Reading an antibody interface on a bacterial pterin synthase, one change at a time

The target is 6-carboxy-5,6,7,8-tetrahydropterin synthase from Bacteria, and the binder is an antibody Fv with a heavy chain (VH) and a light chain (VL), each numbered sequentially from its first residue.

Target sequence: MQELIITKIFSFGAAHNLDSYHGKCENLHGHNYRLEVSVKGVPDNEGMVIDYKVLKEIINKTVIEKLDHKYLNEVLDFSPTSENLLIWMKEKLENKLNSENYKLYKLVLWETESNKASIYV

Starting design: VH: EVQLVESGGGLIQPGGSLRLSCAASGLTEFIDGMSWVRQAPGKGLEWVSVITDSGGTSYADSVKGRFTISRDNSKNTLYLQMNSLRAEDTAVYYCARRQSGLHSWGQGTLVTVSS VL: DIQMTQSPSSLSASVGDRVTITCQASQDRVFEFNWYQQKPGKAPKLLIYDADSLQTGVPSRFSGSGSGTDFTFTISSLQPEDIATYYCQQKRNKRRTFGQGTRLEIK

In silico complex, binder last:
Amino acid sequence: MQELIITKIFSFGAAHNLDSYHGKCENLHGHNYRLEVSVKGVPDNEGMVIDYKVLKEIINKTVIEKLDHKYLNEVLDFSPTSENLLIWMKEKLENKLNSENYKLYKLVLWETESNKASIYV
Amino acid sequence: EVQLVESGGGLIQPGGSLRLSCAASGLTEFIDGMSWVRQAPGKGLEWVSVITDSGGTSYADSVKGRFTISRDNSKNTLYLQMNSLRAEDTAVYYCARRQSGLHSWGQGTLVTVSS
Amino acid sequence: DIQMTQSPSSLSASVGDRVTITCQASQDRVFEFNWYQQKPGKAPKLLIYDADSLQTGVPSRFSGSGSGTDFTFTISSLQPEDIATYYCQQKRNKRRTFGQGTRLEIK
């Protein structure tokens, strides 16, 4: 039994304010986020951990379409830091990406080309 | 496990004020948005108010201007200040923790507004 | 605010029956759509979030579906412990609305 990790990358654009977070004042900021979704499991009888088309559909409906082109402070009930977004994404996805042969493993959210946050499931 | 315990309910006359509290335990690293939801006797659920971890608030139209939601993060406590109470505010008031849906609820505290 | 019209208001069914409850939103673009169970004298319990996601620990006989304005909650095989009132709930931005509730009884 060999476990594999399958990763698919998504993009979305959104804006936020993080007033006085870490003692700093912030104006409205826009970001082009990059989201890496990793699923761990054993290939099924067709040789796939999860079909990339199925993974794409789940992530788009559950996360991307809810956040893309949004003012995050308006649509979310929490301060939209990368860390909090990851916690939110894990909770939304964890049960949708859970089967006998695979589970959600890791999420990575890039706020910029050089700044990322990660959560293991 | 997150546990929520409401207090401060009771009998009050119309025009009076009450402050409800919701003590949260089992929260360690992340404080989600917190809501008040009420249920009049024999009736359905009605959302009252929400406060985010950054302090943003929203209110149902039926309570706006009379109720104020607040939180004290050092005490892990949510508050609802209810002023100018009316008979139609009679209900069990629940606090609820929110991320994807309201997945943690208190047991509720009864507020009765009657002359 | 988005109004939620929940149907039916009450329902009787036999153990093993398939039970279906619907909610219709007055406007589309609901950000989040949830289903709750409330047993007499108890706080509500979240069953389904985001229209179709089963909350941890909820039996697989419960399911949800729908998008836009039309949402459906289903119990595939009714059990005696499912006697409760069921509520739908929508969120758009920070504002929320519950449906009127469906009281479910066993014949």
């Amino acid at each position: 039994m060999q476990e594999l990790i399958i990763t698919k990358i998504f993009s979305f654009g959104a804006a936020h304010n993080l007033d006085s977070y870490h003692g700093k004042c912030e104006n409205l900021h826009g970001h082009n986020y990059r989201l890496e979704v990793s699923v761990k499991g054993v290939p099924d009888n067709e040789g796939m951990v999860i079909d990339y088309k199925v993974l794409k559909e789940i992530i788009n409906k559950t996360v991307i379409e809810k956040l893309d082109h949004k003012y995050l402070n308006e649509v979310l009930d929490f301060s939209p830091t990368s860390e909090n977004l990851l916690i939110w994404m894990k909770e939304k996805l964890e049960n949708k990406l859970n089967s006998e042969n695979y589970k959600l493993y890791k999420l990575v959210l890039w706020e910029t080309e050089s700044n990322k946050a990660s959560i293991y499931v | 496990e997150v546990q929520l315990v409401e207090s401060g309910g009771g009998l009050i006359q119309p025009g009076g004020s009450l402050r409800l509290s919701c003590a949260a335990s089992g929260l360690t690293e992340f404080i989600d948005g917190m809501s008040w939801v009420r249920q009049a006797p024999g009736k359905g659920l009605e959302w009252v108010s929400v406060i985010t971890d950054s302090g943003g608030t929203s209110y149902a139209d039926s309570v706006k201007g009379r109720f104020t939601i607040s939180r004290d993060n050092s005490k892990n406590t949510l508050y609802l200040q209810m002023n100018s109470l009316r008979a139609e505010d009679t209900a069990v008031y629940y606090c609820a923790r929110r991320q994807s849906g309201l997945h943690s609820w208190g047991q509720g505290t009864l507020v009765t507004v009657s002359s | 605010d988005i109004q939620m019209t929940q149907s039916p208001s009450s329902l009787s069914a036999s153990v093993g029956d398939r039970v279906t409850i619907t909610c219709q939103a007055s406007q589309d673009r609901v950000f989040e759509f949830n289903w709750y169970q409330q047993k007499p004298g108890k706080a509500p319990k979240l069953l389904i979030y985001d229209a179709d996601s089963l909350q941890t620990g909820v039996p697989s006989r419960f399911s949800g579906s729908g998008s836009g304005t039309d949402f459906t909650f289903t119990i595939s095989s009714l059990q005696p412990e499912d006697i409760a009132t069921y509520y739908c709930q929508q969120k758009r931005n920070k504002r929320r609305t519950f449906g009127q509730g469906t009281r479910l009884e066993i014949k």

Everything below, structures and outcomes alike, is computed from a model's judgement of the interface, not measured, so whether any of these designs really binds is unknown.

The first mutant changes F to L at position 31 of VL, in the loop CDR-L1. In the starting design, F31 lies against K66, V75, L76 and W88 of the target, and its backbone makes an H-bond to K66. The change is predicted to be very harmful. The model finds no reliable placement for L31, so its new contacts can't be read. Leucine is greasy but lacks an aromatic ring, which may be what this patch favors. The starting design remains the working design.

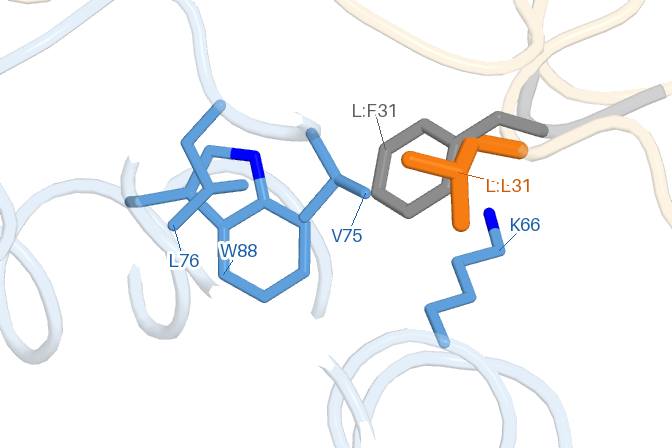
VL F31L, with the old side chain in gray, the new one in orange and target residues K66, V75, L76 and W88 in blue. Each close-up shows one of several predicted models, with close polar atoms joined by dashes; the discussion ignores those that don't recur across predictions.

The next mutant changes R to F at position 96 of VL, in CDR-L3. R96 forms a salt bridge with D77, an acidic residue in a target loop. The modelled interaction gets weaker, and F96 has no dependable pose. Phenylalanine carries no charge to answer D77, which probably accounts for some of the loss. The working design stays as it was.

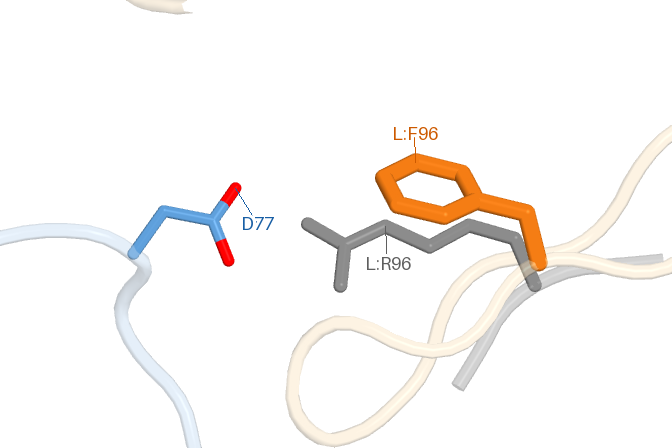
VL R96F beside target residue D77.

Two VH changes come together next: D to Y at position 53 in CDR-H2, and Q to H at position 99 in CDR-H3. D53 sits against the target's F78 and S79, and its side chain makes an H-bond to the backbone of S79; Q99 rests on E91. This mutant is disfavored by the calculation, with neither new residue placed reliably. Tyrosine is far bulkier than aspartate and may crowd the loop, but the pairing leaves open which change does the damage. Neither is kept.

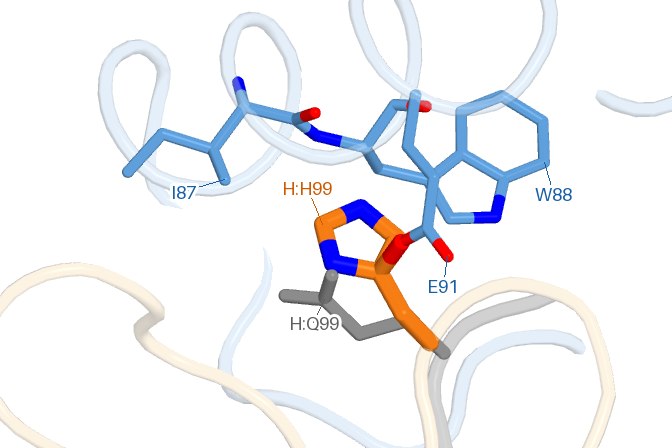
VH Q99H near target residues I87, W88 and E91.

Another mutant returns to VL position 31, now F to K, and adds K to D at position 91 of VL in CDR-L3. F31 has the contacts already described, while the side chain of K91 makes an H-bond to the backbone of V75. By the model, the double mutant is much less likely to bind, and neither residue gets a trustworthy pose. Lysine would place a positive charge near K66, itself positive, which may contribute; the share owed to D91 is unknown. The working design is unchanged.

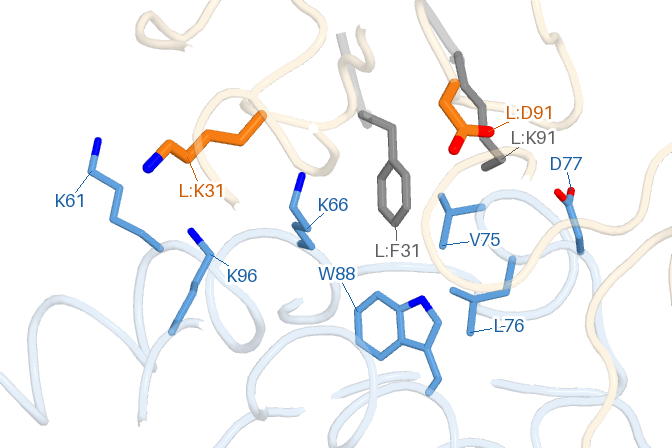
VL F31K and K91D, laid onto the earlier design's pose, with target residues K61, K66, V75, L76, D77, W88 and K96.

At position 56 of VL, in CDR-L2, T becomes V. T56 only brushes the target's N95. The change is predicted to be harmless, leaving binding about where it was. V56 has no lasting contact with the target, and since T56 had so little to lose, a neutral result is unsurprising. With no gain to show, the change is not carried forward.

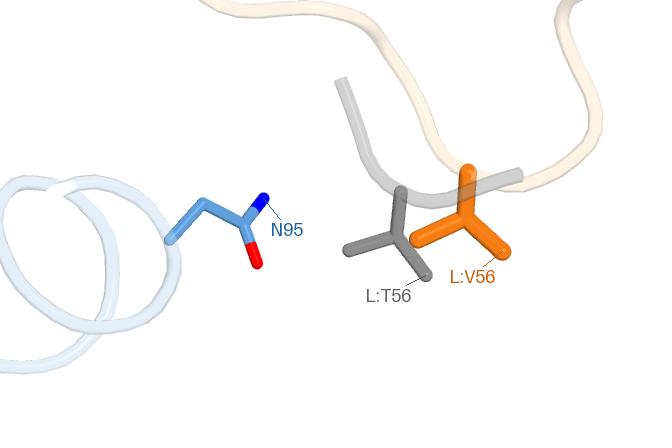
VL T56V near target residue N95.

VH position 53 comes up again, this time D to W, together with K to R at position 91 of VL. The old residues are the same D53, touching F78 and S79, and the same K91, bonded to the backbone of V75. The calculation strongly disfavors the pair, and no reliable pose emerges for either. Tryptophan is larger still than tyrosine, so crowding is again plausible. Arginine keeps the positive charge of K91, so charge alone gives no reason to blame it. The working design stands.

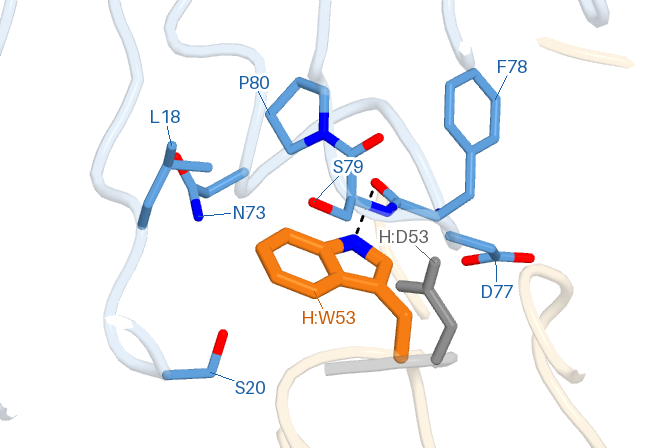
VH D53W among target residues L18, S20, N73, D77, F78, S79 and P80.

The next mutant pairs T to S at position 52 of VH, in CDR-H2, with S to I at position 53 of VL, in CDR-L2. T52 lies against D77; S53 makes an H-bond to K96 and rests against it. The combination is predicted to be harmful, and the new contacts can't be read with confidence. Isoleucine's side chain can't form an H-bond to K96, a likely cost, though serine's smaller size at VH position 52 may matter too. Neither change is kept.

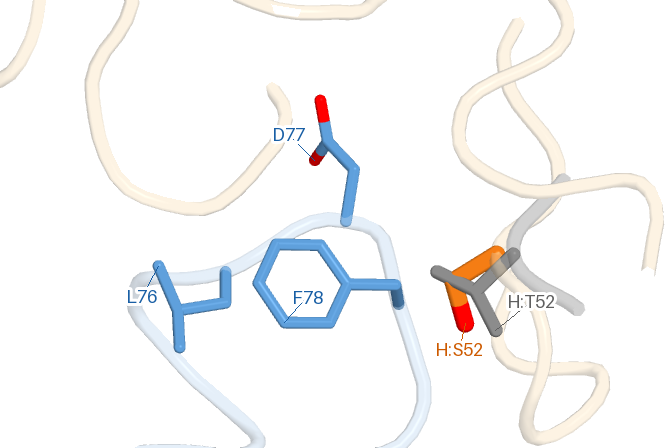
VH T52S, laid onto the earlier design's pose, with target residues L76, D77 and F78.

A gentler change at VH position 53, D to E, arrives with K to R at position 94 of VL, in CDR-L3. D53 has the contacts given before, and the side chain of K94 makes an H-bond to the backbone of N73. Even so, the modelled interaction gets weaker. E53 still reaches the backbone of S79, still touches F78, and its backbone pairs with that of D77, but it no longer rests against S79. R94 merely grazes N73 and E74. The lost H-bond at position 94 may matter, but the pair doesn't isolate it. The working design remains the starting one.

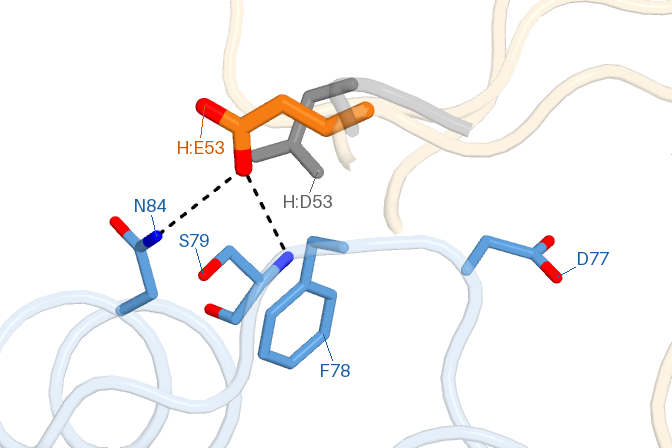
VH D53E near target residues D77, F78, S79 and N84.

Two neighbors in CDR-H3 of VH change next: G to V at position 101 and L to K at position 102. Neither old residue has a steady contact with the target. This mutant is favored by the calculation, and both changes enter the working design. V101 now lies against E91 and K92, K102 forms a salt bridge with E91, and S100 beside them also settles against E91. Some contacts disappear: R98 no longer rests on D77, Q99 leaves E91, and Y49 of VL loses its H-bond to the backbone of E91. Lysine's charge suits the acidic E91, a plausible source of gain, but the two changes are not separated.

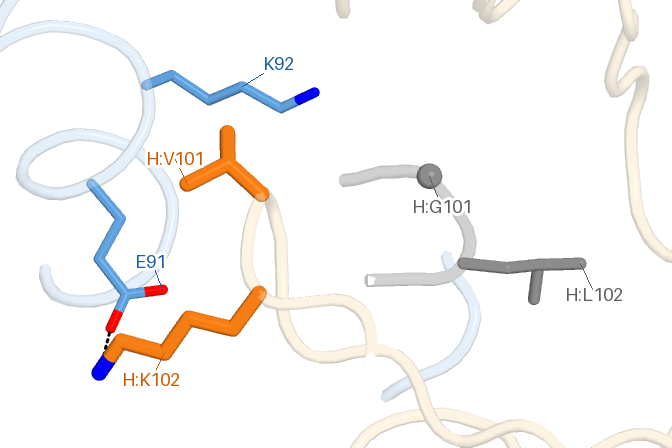
VH G101V and L102K near target residues E91 and K92, with the old binder laid onto the new pose.

On this new working design, three changes come at once: D to P at position 32 of VH, in CDR-H1, D to T at position 52 of VL, and R to K at position 96 of VL. D32 sits near D77, a like charge; D52 now forms a salt bridge with K61; R96 still has its salt bridge with D77. The triple mutant is less likely to bind, by the model. P32 brushes D77 and F78, T52 has no steady contact, and K96 barely reaches D77. K102 also loses its salt bridge with E91. A general loss of charge pairing fits the result, though no single change can be blamed. All three are dropped.

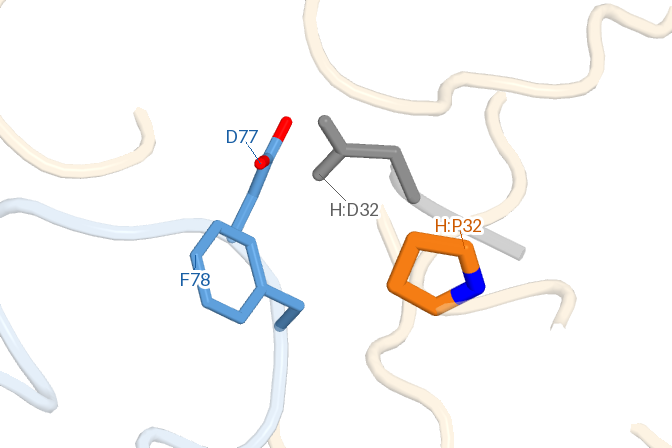
VH D32P near target residues D77 and F78.

The following mutant changes two CDR-L2 residues of VL, D to S at position 52 and L to I at position 54. D52 has its salt bridge with K61, and L54 just grazes N95. The predicted effect is close to nil. S52 only skims K96, while the backbone of I54 makes an H-bond to N95. Elsewhere, D50 of VL gains a salt bridge with K66, whereas F30 of VH lets go of F78 and N84. Such gains and losses may roughly cancel. The working design is left alone.

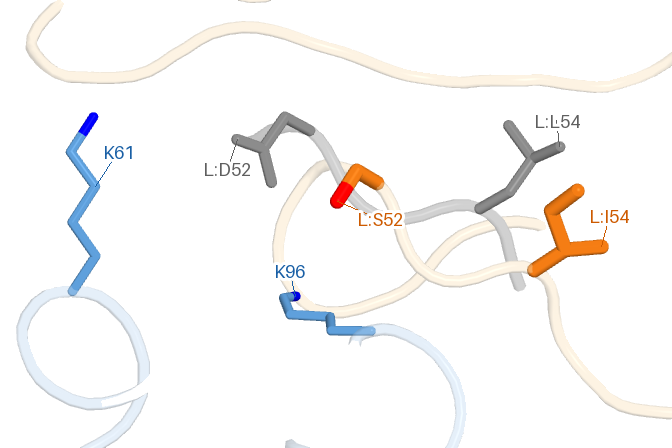
VL D52S and L54I near target residues K61 and K96.

Position 31 of VL changes once more, by itself, from F to D. In the working design F31 rests on K66, V75 and L76, with its backbone H-bond to K66. The change is predicted to be harmful. D31 keeps the backbone H-bond but loses the rest, and E32 next to it loses its salt bridge with K92. A small, charged side chain is a poor substitute for an aromatic one against V75 and L76. The predicted loss is milder than for L31, which the contacts do not explain. F31 stays.

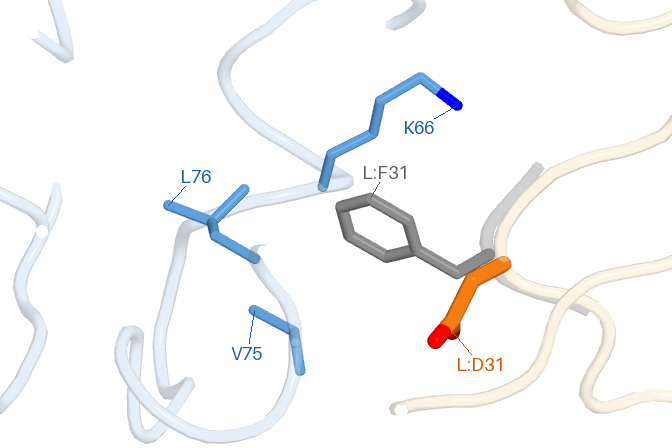
VL F31D near target residues K66, V75 and L76.

In CDR-H3 of VH, S becomes F at position 100. S100 touches W88 and E91 on a target helix. The modelled interaction gets much stronger, and the change joins the working design. F100 lies against F78, N84, I87, W88 and E91. D32 of VH now makes an H-bond to the backbone of F78, and the backbone of V101 makes one to E91. The costs include the salt bridge between E32 of VL and K92. Because this change stands alone, the gain belongs to it, probably because a large aromatic side chain covers the greasy surface of F78, I87 and W88 that serine is too small to fill.

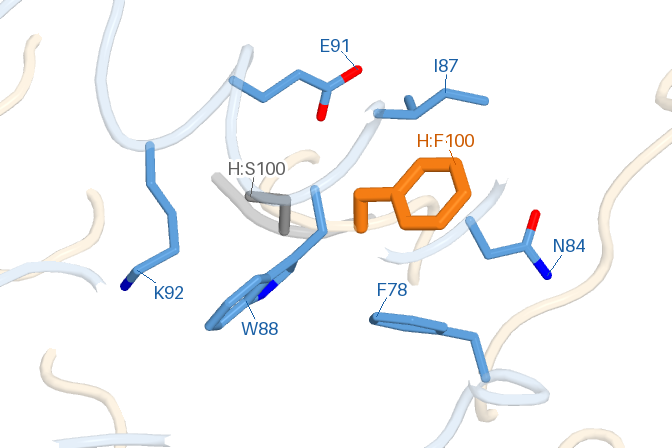
VH S100F among target residues F78, N84, I87, W88, E91 and K92.

Three VH changes follow together: D to A at position 53, S to T at position 54, and R to K at position 98. D53 pairs backbone to backbone with D77, touches F78 and bonds through its side chain to the backbone of S79. S54 has no steady contact, and R98 forms a salt bridge with D77. The mutant is predicted to be helpful, so all three are carried forward. A53 keeps the backbone pairing and lies against F78 and S79, T54 now touches S79, and K98 preserves the salt bridge. Removing an acid near D77 may ease repulsion, but the three effects can't be separated.

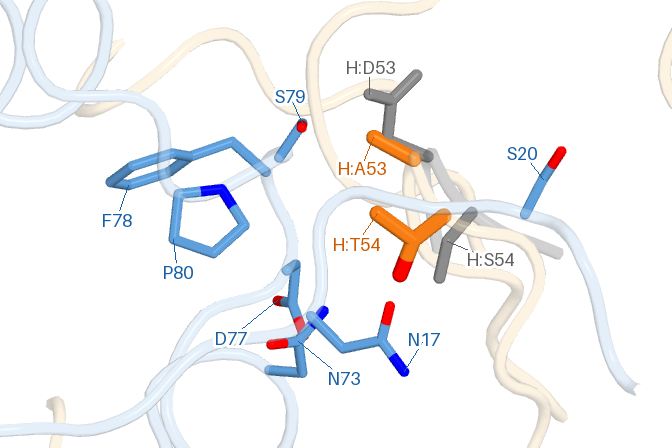
VH D53A and S54T among target residues N17, S20, N73, D77, F78, S79 and P80.

Position 96 of VL is changed alone again, R to D, where R96 holds its salt bridge with D77. The calculation disfavors it. D96 makes no steady contact, and D32 of VH loses its H-bond to the backbone of F78. New H-bonds from T54 of VH to N73 and from the backbones of V30 and D50 of VL do not make up for this in the prediction. An acid facing the acidic D77 should repel it, the simplest explanation. R96 is retained.

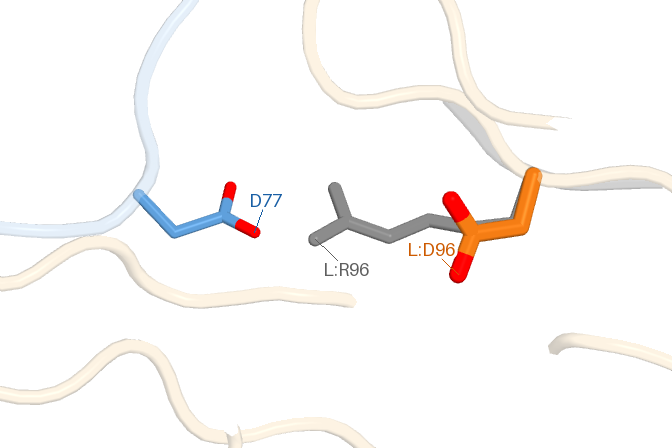
VL R96D near target residue D77.

At position 50 of VL, in CDR-L2, D becomes L. D50 forms a salt bridge with K92. By the model, this mutant is far less likely to bind, and L50 has no pose worth interpreting. Leucine can't pair with a lysine's charge, which probably explains much of the loss. The working design keeps D50.

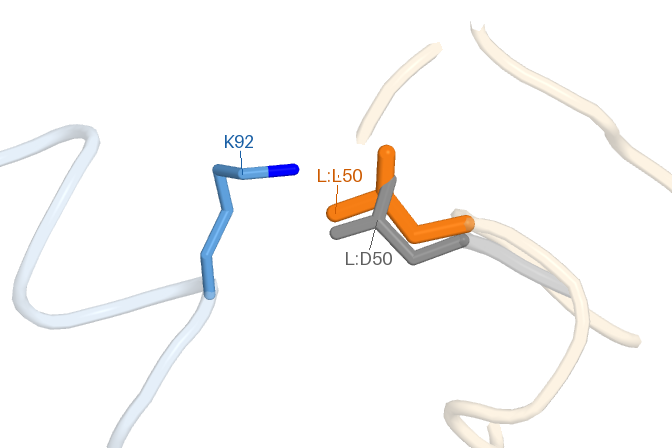
VL D50L, laid onto the earlier design's pose, near target residue K92.

The last mutant combines D to L at position 32 of VH with R to S at position 96 of VL. D32 sits close to D77 and F78 and makes an H-bond to the backbone of F78; R96 has its salt bridge with D77. The pair is predicted to be very harmful. L32 only skims D77 and F78, S96 touches nothing steadily, A53 of VH drops away from F78 and S79, and K102 loses its bridge to E91. Both new side chains lack the polar or charged groups behind the old contacts with the target, or, in serine's case, the positive charge, which fits the loss without dividing the blame. Neither change is kept.

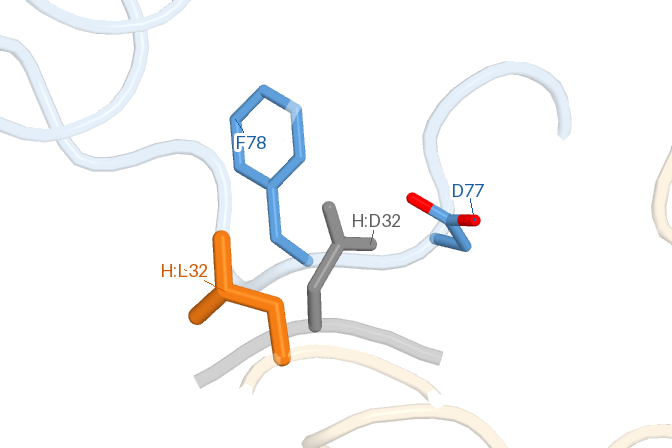
VH D32L near target residues D77 and F78.

The overall best is therefore the working design carrying D53A, S54T, R98K, S100F, G101V and L102K, all in VH, with VL exactly as it began. It is predicted to bind far better than the starting design.

Final design: VH: EVQLVESGGGLIQPGGSLRLSCAASGLTEFIDGMSWVRQAPGKGLEWVSVITATGGTSYADSVKGRFTISRDNSKNTLYLQMNSLRAEDTAVYYCARKQFVKHSWGQGTLVTVSS VL: DIQMTQSPSSLSASVGDRVTITCQASQDRVFEFNWYQQKPGKAPKLLIYDADSLQTGVPSRFSGSGSGTDFTFTISSLQPEDIATYYCQQKRNKRRTFGQGTRLEIK

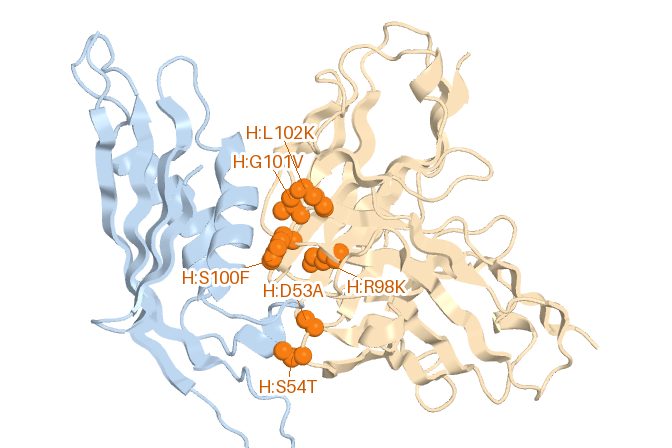
The whole final complex, with the target in pale blue, the binder in pale orange and the side chains that differ from the start as orange spheres.

What this target wants, as far as the predictions show, is a greasy center ringed by matched charges. The clearest lesson is at VH position 100, where a large aromatic side chain is favored against F78, I87 and W88. VL position 31 also favors an aromatic: L and D each lose alone, and K loses in a pair.

Around these, the target's charges call for opposites. D77 favors a positive residue at VL position 96, where F and D both lose alone; K there appeared only in a losing triple, so it remains unsettled. At VH position 98, K keeps the salt bridge with D77 within a favored triple. VL position 50 favors an acid for K92, and K at VH position 102 pairs with E91, though its benefit is not separated from that of V101.

At VH position 53, small A appears in a favored mutant, while Y, W and E appear only in disfavored ones. Every one of those came with other changes, so prefer a small residue there, but tentatively. D at VH position 32 seems worth keeping for its H-bond to the backbone of F78, with the same caution. The edge near N95 is forgiving: V at VL position 56 changes little, as does the pair at VL positions 52 and 54. Above all, the predictions advise against removing the charge that faces D77 or K92, and against giving up the aromatic ring at VL position 31.